# Antibody Fv variants against a Pseudomonas prophage PssSM-01 protein

The target is a protein from the Pseudomonas prophage PssSM-01.

Target sequence: MSKITIKLELDELQAQHYLLWLTSQYEVTMADIWYSDRYRNVPSGQRAPKVLEDLPYLAGICKTRSELKKQLVVTAAEHVQ

Starting Fv, with heavy (HC) and light (LC) chains each numbered sequentially: VH: EVQLQQSGPELVKPGASVKMSCKASGYTFTDHFMHWVKQKPGQGLEWIGFINIKKDSTKYNEKFKGKATLTSDKSSSTAYMELSSLTSKDSAVYYCARALYGSYAMDYWGQGTTLTVSS VL: DVLMTQTPLSLPVSLGDQASISCRSSQSVTEEDLEGFFEWYLQKPGQSPKLLIYKVSDRYSGVPDRFSGSGSGTDFTLKISRVEAEDLGVYYCFQSFHDPPTFGGGTKLEIK

Computed backbone of the complex, before any changes:
């Protein structure tokens, strides 16, 4: 599977709101599924791979949130002046 | 200000049941799961289960199935836990704890309800 | 059940010292492409637990930056760079990756 790299420019408000929205989507989805009957009884060590197979966008959300959090810290430091 | 106000101490005899409450304020009650946690005196913490208040669905630690029953009343913003067939092993402090937006991280905790089961 | 072993059981410190608390799980409790299964809590004497760190390393709102969490898989660490009196109490790690979710046994941070 090839890797895709994207570069985006968001203003600070757009990035903050997007981070909040992504956080909400990830947390609501994970809360709904992780202990659901479909996944709760999956053998140890197989639950996460099965979730990521069924819902691969969760990995994308985690990676995007991590980068947004990192970049927003850098931006806040630049606005101290 | 988010607050979880739990009901007062209970002293009960073995074999009885008790229903304790957790009244929430300062946030939208249905937007957060409510967890329940047991702490025996001088010991650690044990997860009992949670209730998804919006969906009115529950998940239990297998240890507590048949022992604990989690319910809620949306109109009073109050979560409940009933413990049945009490024994001395059920003597503990019981906490309710609000989930951080549908996660298992528990960001606000009630003050605890002390249950003493004695003959 | 996943066993969460904390070390040390008791950690005596002087104010201003750095403190390090370890939590080791009997099975991996993280996944590279998912998050939100590991937390640290502090229970001060006579109080309810309070959330310090979630997602292994994210500080909860209002938690001072002298607290930092790290780790993955089976090995996790909470560090306090300069201990203050308000930091005293029992620290618990928590995992929700495996059913049932489980807490560590606790580490008591206390003054020498």
């Amino acid at each position: 599977m090839s890797k895709i790299t994207i570069k985006l420019e968001l203003d600070e408000l757009q990035a903050q709101h997007y981070l909040l929205w992504l956080t909400s989507q990830y947390e609501v989805t994970m809360a709904d599924i992780w202990y659901s009957d479909r996944y709760r009884n999956v053998p140890s060590g197989q639950r996460a791979p099965k979730v990521l197979e069924d819902l691969p966008y969760l990995a994308g959300i985690c990676k995007t949130r991590s980068e947004l959090k990192k970049q927003l810290v850098v931006t806040a430091a630049e606005h101290v002046q | 200000e988010v607050q979880l106000q739990q009901s007062g101490p209970e002293l009960v005899k073995p074999g009885a049941s008790v229903k304790m409450s957790c009244k929430a304020s300062g946030y939208t009650f249905t937007d957060h799961f409510m967890h329940w946690v047991k702490q025996k005196p001088g010991q650690g913490l044990e997860w009992i289960g949670f209730i998804n208040i919006k969906k009115d669905s529950t998940k239990y630690n297998e240890k507590f199935k048949g022992k604990a029953t989690l319910t809620s009343d949306k109109s009073s913003s109050t979560a409940y836990m009933e413990l049945s067939s009490l024994t001395s092993k059920d003597s503990a402090v019981y906490y309710c704890a609000r989930a951080l937006y549908g996660s298992y991280a528990m960001d606000y905790w009630g003050q605890g309800t002390t249950l003493t089961v004695s003959s | 059940d996943v066993l969460m072993t904390q070390t040390p059981l008791s950690l005596p410190v002087s104010l201003g010292d750095q403190a390090s608390i370890s939590c080791r799980s009997s099975q991996s409790v993280t996944e590279e492409d998912l998050e939100g299964f590991f937390e640290w809590y502090l229970q001060k004497p006579g109080q309810s637990p309070k959330l310090l760190i979630y997602k292994v390393s994210d500080r909860y709102s209002g938690v001072p930056d002298r607290f930092s969490g790290s780790g993955s898989g089976t090995d996790f660490t909470l560090k306090i760079s300069r201990v203050e009196a308000e930091d005293l109490g029992v620290y618990y790690c928590f995992q929700s990756f495996h059913d049932p979710p489980t807490f560590g046994g606790g580490t008591k941070l206390e003054i020498k």

Every structure and outcome here comes from a model's prediction, not from an experiment.

1. LC G36T replaces a CDR-L1 glycine that makes no steady contact with the target. The substitution is predicted to reduce affinity, and the starting design remains the running best. The variant has no reliable pose, so contacts cannot explain the loss. Glycine allows backbone angles that β-branched threonine disfavors, and the loop may need that freedom.

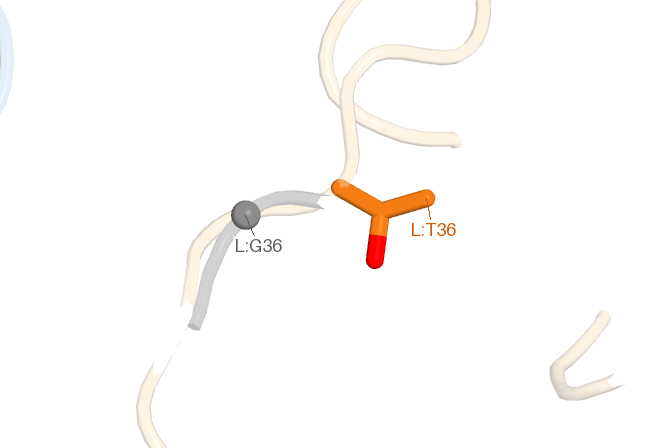
The site of LC G36T, with the old side chain gray and the new one orange; target residues, blue in these close-ups, are too distant to appear here. Dashes in these pictures mark polar contacts in a single prediction; the description keeps to bonds found in a majority of the models.

2. HC K59R + LC F37N changes both chains. HC Lys59, in CDR-H2, packs against target Tyr35, hydrogen-bonds to its backbone and forms a salt bridge with target Asp37. LC Phe37, in CDR-L1, rests on target Met30 and Trp34. With both replacements, the binder is expected to bind less readily. HC Arg59 keeps the lysine's interactions and adds target Ser36, but lies near the like charge of target Arg40. LC Asn37 makes no lasting contact. Repulsion or lost hydrophobic packing could each contribute, and this variant cannot separate them.

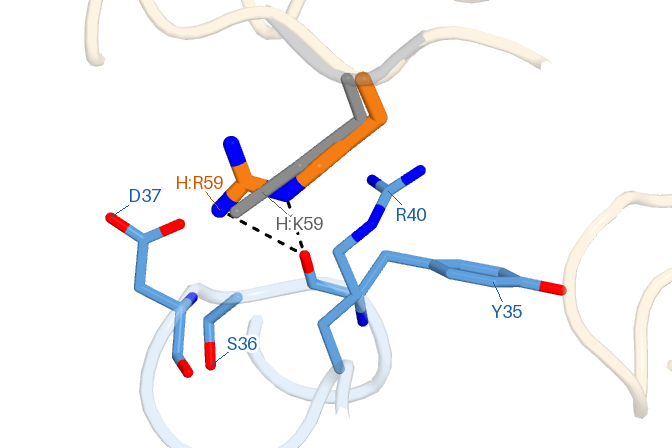
HC K59R beside target Tyr35, Ser36, Asp37 and Arg40, with the old binder superposed on the new pose.

3. LC K55E reverses a CDR-L2 charge that pairs with target Glu27 while sitting near target Arg65. The model gives a loss in affinity relative to the running best. LC Glu55 now pairs with target Arg65 but faces target Glu27, trading one like-charge neighbor for another. Elsewhere, both interactions with target Arg40 and the salt bridge to target Asp37 disappear. The overall pose seems better served when this position pairs with the glutamate.

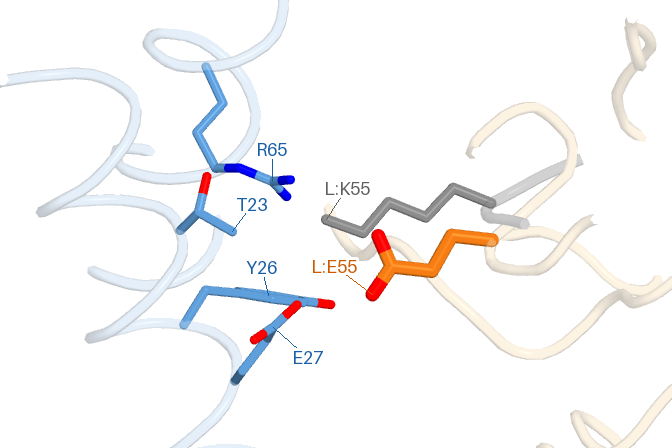
LC K55E among target Thr23, Tyr26, Glu27 and Arg65.

4. LC L34W enlarges a CDR-L1 leucine nestled among target Tyr26, Met30, Trp34, Ala48, Leu52 and Leu58. The substitution is predicted to be about neutral for affinity and is not kept. LC Trp34 lies against target Tyr26, Glu27 and Met30, leaving the rest of the hydrophobic patch. CDR-L3 meanwhile gains contacts with target Ser44, which may offset that loss.

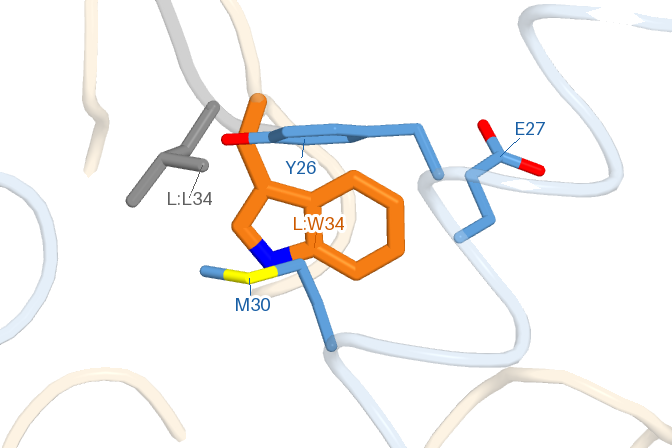
LC L34W with target Tyr26, Glu27 and Met30, the old binder overlaid on the new pose.

5. LC D33Q removes the charge from a CDR-L1 residue that lies against target Leu52 and Ala59. The binder is now predicted to bind more readily, and this variant becomes the running best. LC Gln33 reaches target Cys62, packing against it and hydrogen-bonding to its backbone, and also bonds to target Arg65. A longer, neutral side chain probably suits this spot because it offers hydrogen bonds without holding a carboxylate against a nonpolar surface.

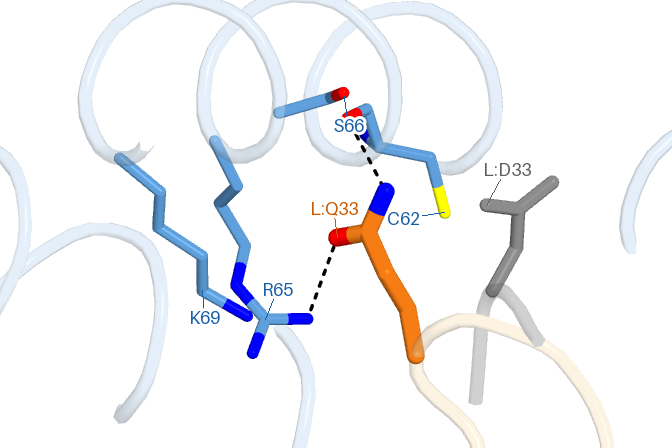
LC D33Q near target Cys62, Arg65, Ser66 and Lys69, with the old binder superposed on the new pose.

6. HC K59M + LC F97Y alters CDR-H2 and CDR-L3. In the running best, HC Lys59 lies against target Tyr35 and Arg40 and pairs with target Asp37. LC Phe97 contacts target Trp34 through packing and a backbone hydrogen bond. The pair brings a computed gain in affinity, and both replacements are carried forward. HC Met59 keeps the packing but gives up the salt bridge. LC Tyr97 holds on to target Trp34 and adds packing and hydrogen bonds at target Ser44. Removing a positive charge beside an arginine and adding a hydroxyl could both help, though neither is tested alone.

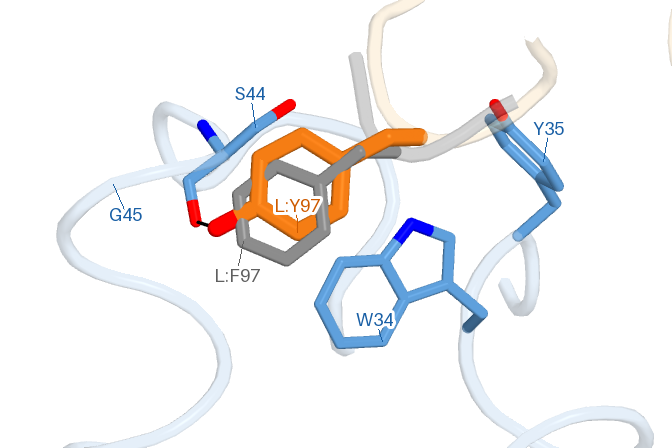
LC F97Y with target Trp34, Tyr35, Ser44 and Gly45.

7. HC Y104K replaces a CDR-H3 tyrosine that packs against target Ala31, Trp34 and Tyr35 and hydrogen-bonds to the backbone of the alanine. The substitution enhances predicted affinity and joins the running best. HC Lys104 only grazes target Trp34, so its own contacts do not explain the gain. The pose shifts, bringing HC Thr58 to target Arg40, HC Tyr101 to target Glu27 and HC Ser103 to target Tyr35. The HC Lys55 salt bridge to target Asp32 and the LC Gln33 bond to target Cys62 are lost. Removing the ring may let the Fv settle more favorably.

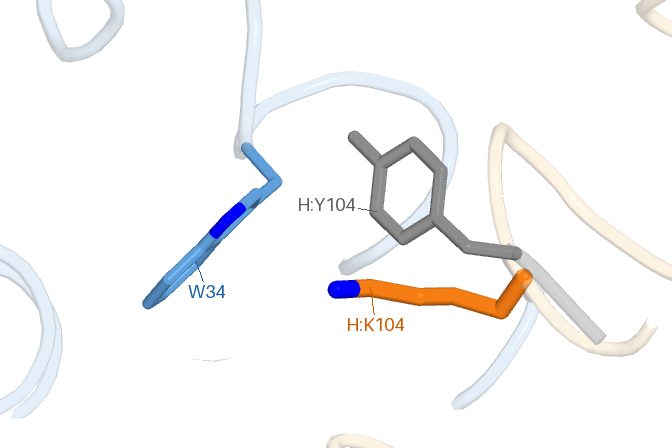
HC Y104K beside target Trp34, with the old binder overlaid on the new pose.

8. HC K104F + LC G36T replaces the lysine that grazes target Trp34 and the glycine that has no steady partner. The binder is expected to bind less readily, and the pair is dropped. HC Phe104 packs against target Ala31, Trp34 and Tyr35, much as the tyrosine did, while the recently gained contacts of HC Tyr101 and Ser103 disappear. LC Thr36 finds no partner. The ring may partly undo the shift, but the threonine could equally account for the loss.

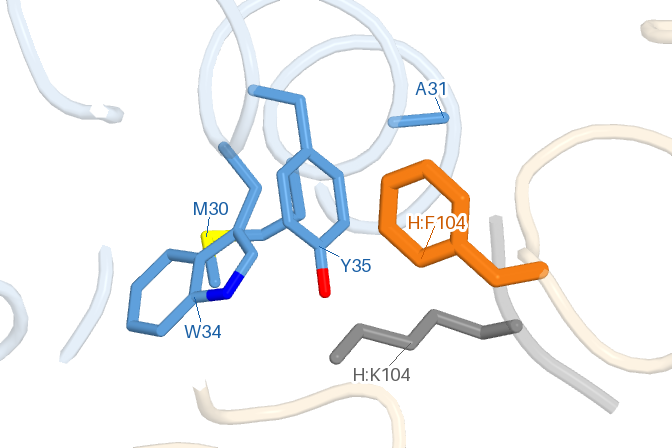
HC K104F with target Met30, Ala31, Trp34 and Tyr35.

9. LC E35K + LC D99G removes two acidic residues. LC Glu35, in CDR-L1, packs against target Tyr26 and Cys62, makes a backbone hydrogen bond to the tyrosine and pairs with target Arg65. LC Asp99, in CDR-L3, hydrogen-bonds to target Tyr35 and pairs with target Arg47. Modelled affinity is roughly level with the running best, which stays unchanged. Both salt bridges go and the pose shifts, with LC Lys35 making a backbone hydrogen bond to target Glu27 and LC Gly99 one to target Tyr35. New bonds from HC Lys104 to target Ala31 and from LC Gln33 to target Cys62 may compensate.

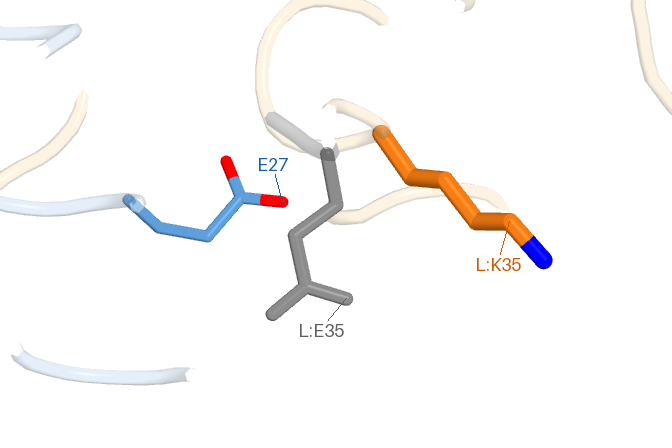
LC E35K beside target Glu27, with the old binder superposed on the new pose.

10. HC K104F + LC D99G replaces the lysine near target Trp34 together with the aspartate that holds target Tyr35 and Arg47. The combination is predicted to reduce affinity sharply. HC Phe104 packs against target Tyr35, and HC Ser103 loses its contact there. LC Gly99 only brushes target Tyr35 and Arg47. Disturbing both sets of contacts around that tyrosine may be costly, though the share of each replacement is unclear.

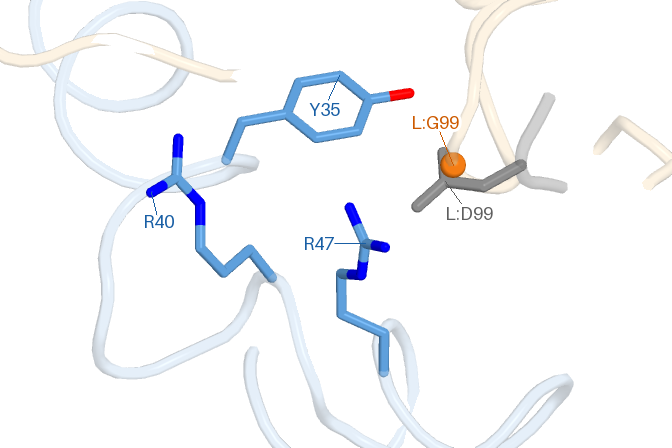
LC D99G with target Tyr35, Arg40 and Arg47.

11. LC G36T returns alone, now on the running best, where the glycine still has no steady target contact. The binder is predicted to bind far less readily. LC Thr36 gains no partner, while its neighbors lose theirs: LC Leu34 leaves target Leu58, LC Glu35 leaves target Cys62, and LC Asp58 loses its salt bridge to target Arg65. This fits a glycine that shapes CDR-L1 so that other residues can reach the target.

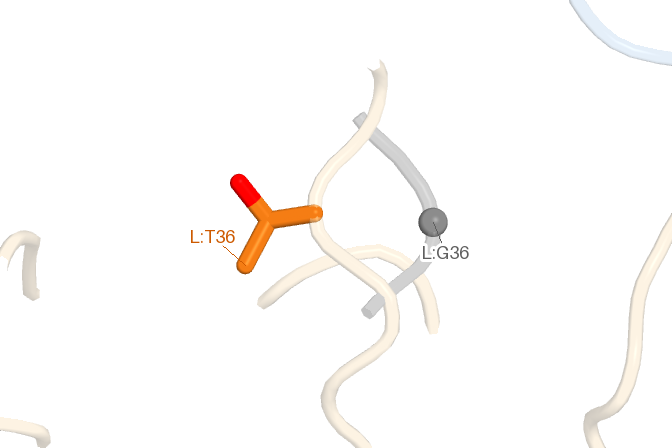
The site of LC G36T, with the old binder overlaid on the new pose and no target residue close enough to draw.

12. LC G36T + LC V56I combines that replacement with one at a CDR-L2 valine, which also lacks a steady target contact. The model shows a loss in affinity relative to the running best. The pose shifts and LC Thr36 now touches target Glu27, while LC Ile56 finds no partner. HC Thr58, Tyr101 and Ser103 lose the contacts they gained in variant 7. Even with a contact of its own, threonine apparently makes a poor substitute for the glycine.

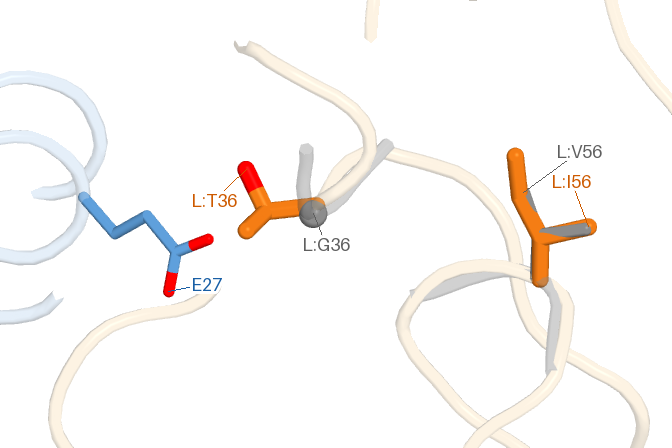
LC G36T + LC V56I with target Glu27, the old binder superposed on the new pose.

13. LC V56I alone adds one carbon to that non-contacting valine. The substitution is computed to be about neutral for affinity and is not kept. LC Ile56 makes no steady contact either, which suggests that the loss in variant 12 comes mainly from the threonine.

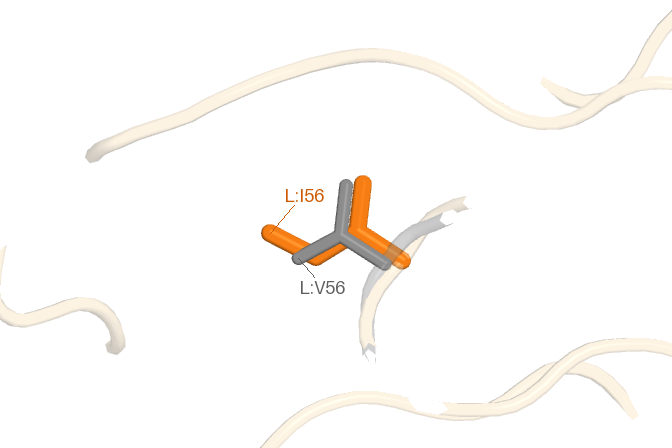
The site of LC V56I, with no target residue near enough to draw.

14. LC F37N, now alone, replaces the ring resting on target Met30 and Trp34 with a small amide. The binder is expected to bind far less readily. LC Asn37 holds no contact and the pose shifts: LC Leu34 moves onto target Met30 and Trp34 but leaves target Ala48, and LC Glu31 and Gln33 lose packing. The phenylalanine probably both covers this hydrophobic surface and keeps the loop in register. Its removal may also explain the loss in variant 2.

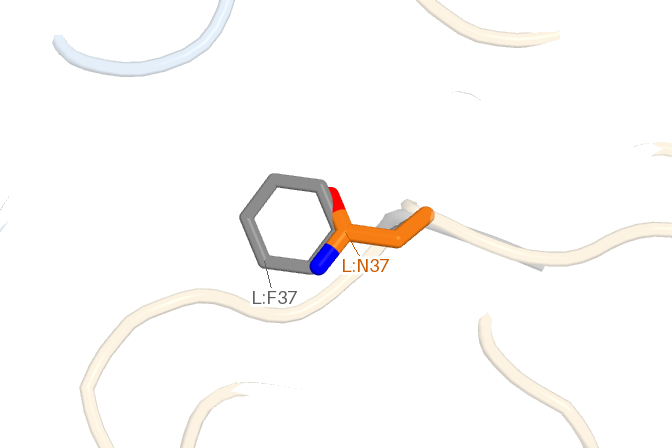
The site of LC F37N, with the old binder overlaid on the new pose and no target residue within drawing range.

15. LC D99G alone removes the side chain that bonds to target Tyr35 and Arg47. Predicted affinity falls below that of the running best. LC Gly99 scarcely reaches target Tyr35, the salt bridge is gone, and the pose shifts, costing HC Tyr101 and Ser103 their contacts with target Glu27 and Tyr35. The aspartate seems to steady this pose, although variant 9 suggests that its loss can be offset.

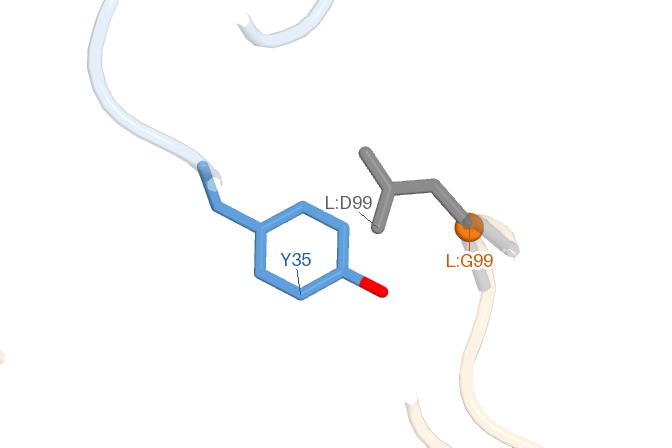
LC D99G beside target Tyr35, with the old binder superposed on the new pose.

The best design overall is variant 7, carrying LC D33Q + HC K59M + LC F97Y + HC Y104K. It is predicted to bind far better than the starting design, and its interface is modelled with confidence.

Final sequence: VH: EVQLQQSGPELVKPGASVKMSCKASGYTFTDHFMHWVKQKPGQGLEWIGFINIKKDSTMYNEKFKGKATLTSDKSSSTAYMELSSLTSKDSAVYYCARALYGSKAMDYWGQGTTLTVSS VL: DVLMTQTPLSLPVSLGDQASISCRSSQSVTEEQLEGFFEWYLQKPGQSPKLLIYKVSDRYSGVPDRFSGSGSGTDFTLKISRVEAEDLGVYYCFQSYHDPPTFGGGTKLEIK

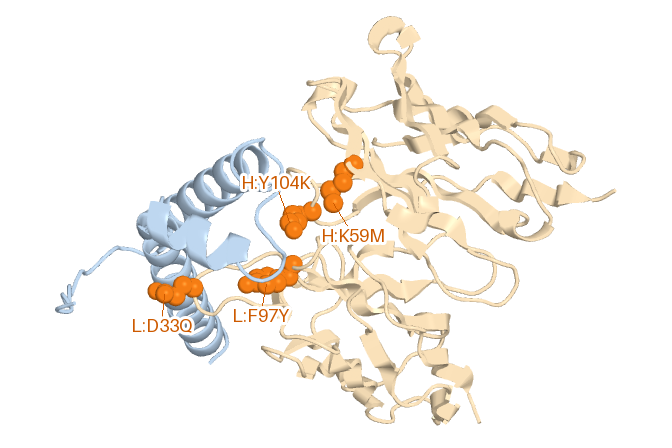
The final complex, with the target pale blue, the binder pale orange and the side chains that differ from the start shown as orange spheres.

For this target, the predictions favor a hydrophobic CDR-L1 surface edged by polar contacts. LC Phe37 covers target Met30 and Trp34, and LC Leu34 lies against target Tyr26, Ala48, Leu52 and Leu58, where tryptophan brings no advantage. Neutral glutamine is preferred to aspartate at LC 33, which ends up beside target Leu52 and Ala59. LC Gly36 is worth keeping, probably for the shape of the loop.

At the edges, the models favor LC Lys55 opposite target Glu27 and LC Asp99 bonded to target Tyr35 and Arg47. LC Glu35 and Asp58 face target Arg65, although the glutamate does not appear indispensable. HC Phe50, Met59 and Ser103 surround target Tyr35, and HC Met59 and LC Tyr97 are supported only as a pair. At HC 104, lysine is preferred to tyrosine despite touching less of the target. The predictions argue against threonine at LC 36, asparagine at LC 37, glutamate at LC 55 and an uncompensated glycine at LC 99, and give no support to restoring a ring at HC 104.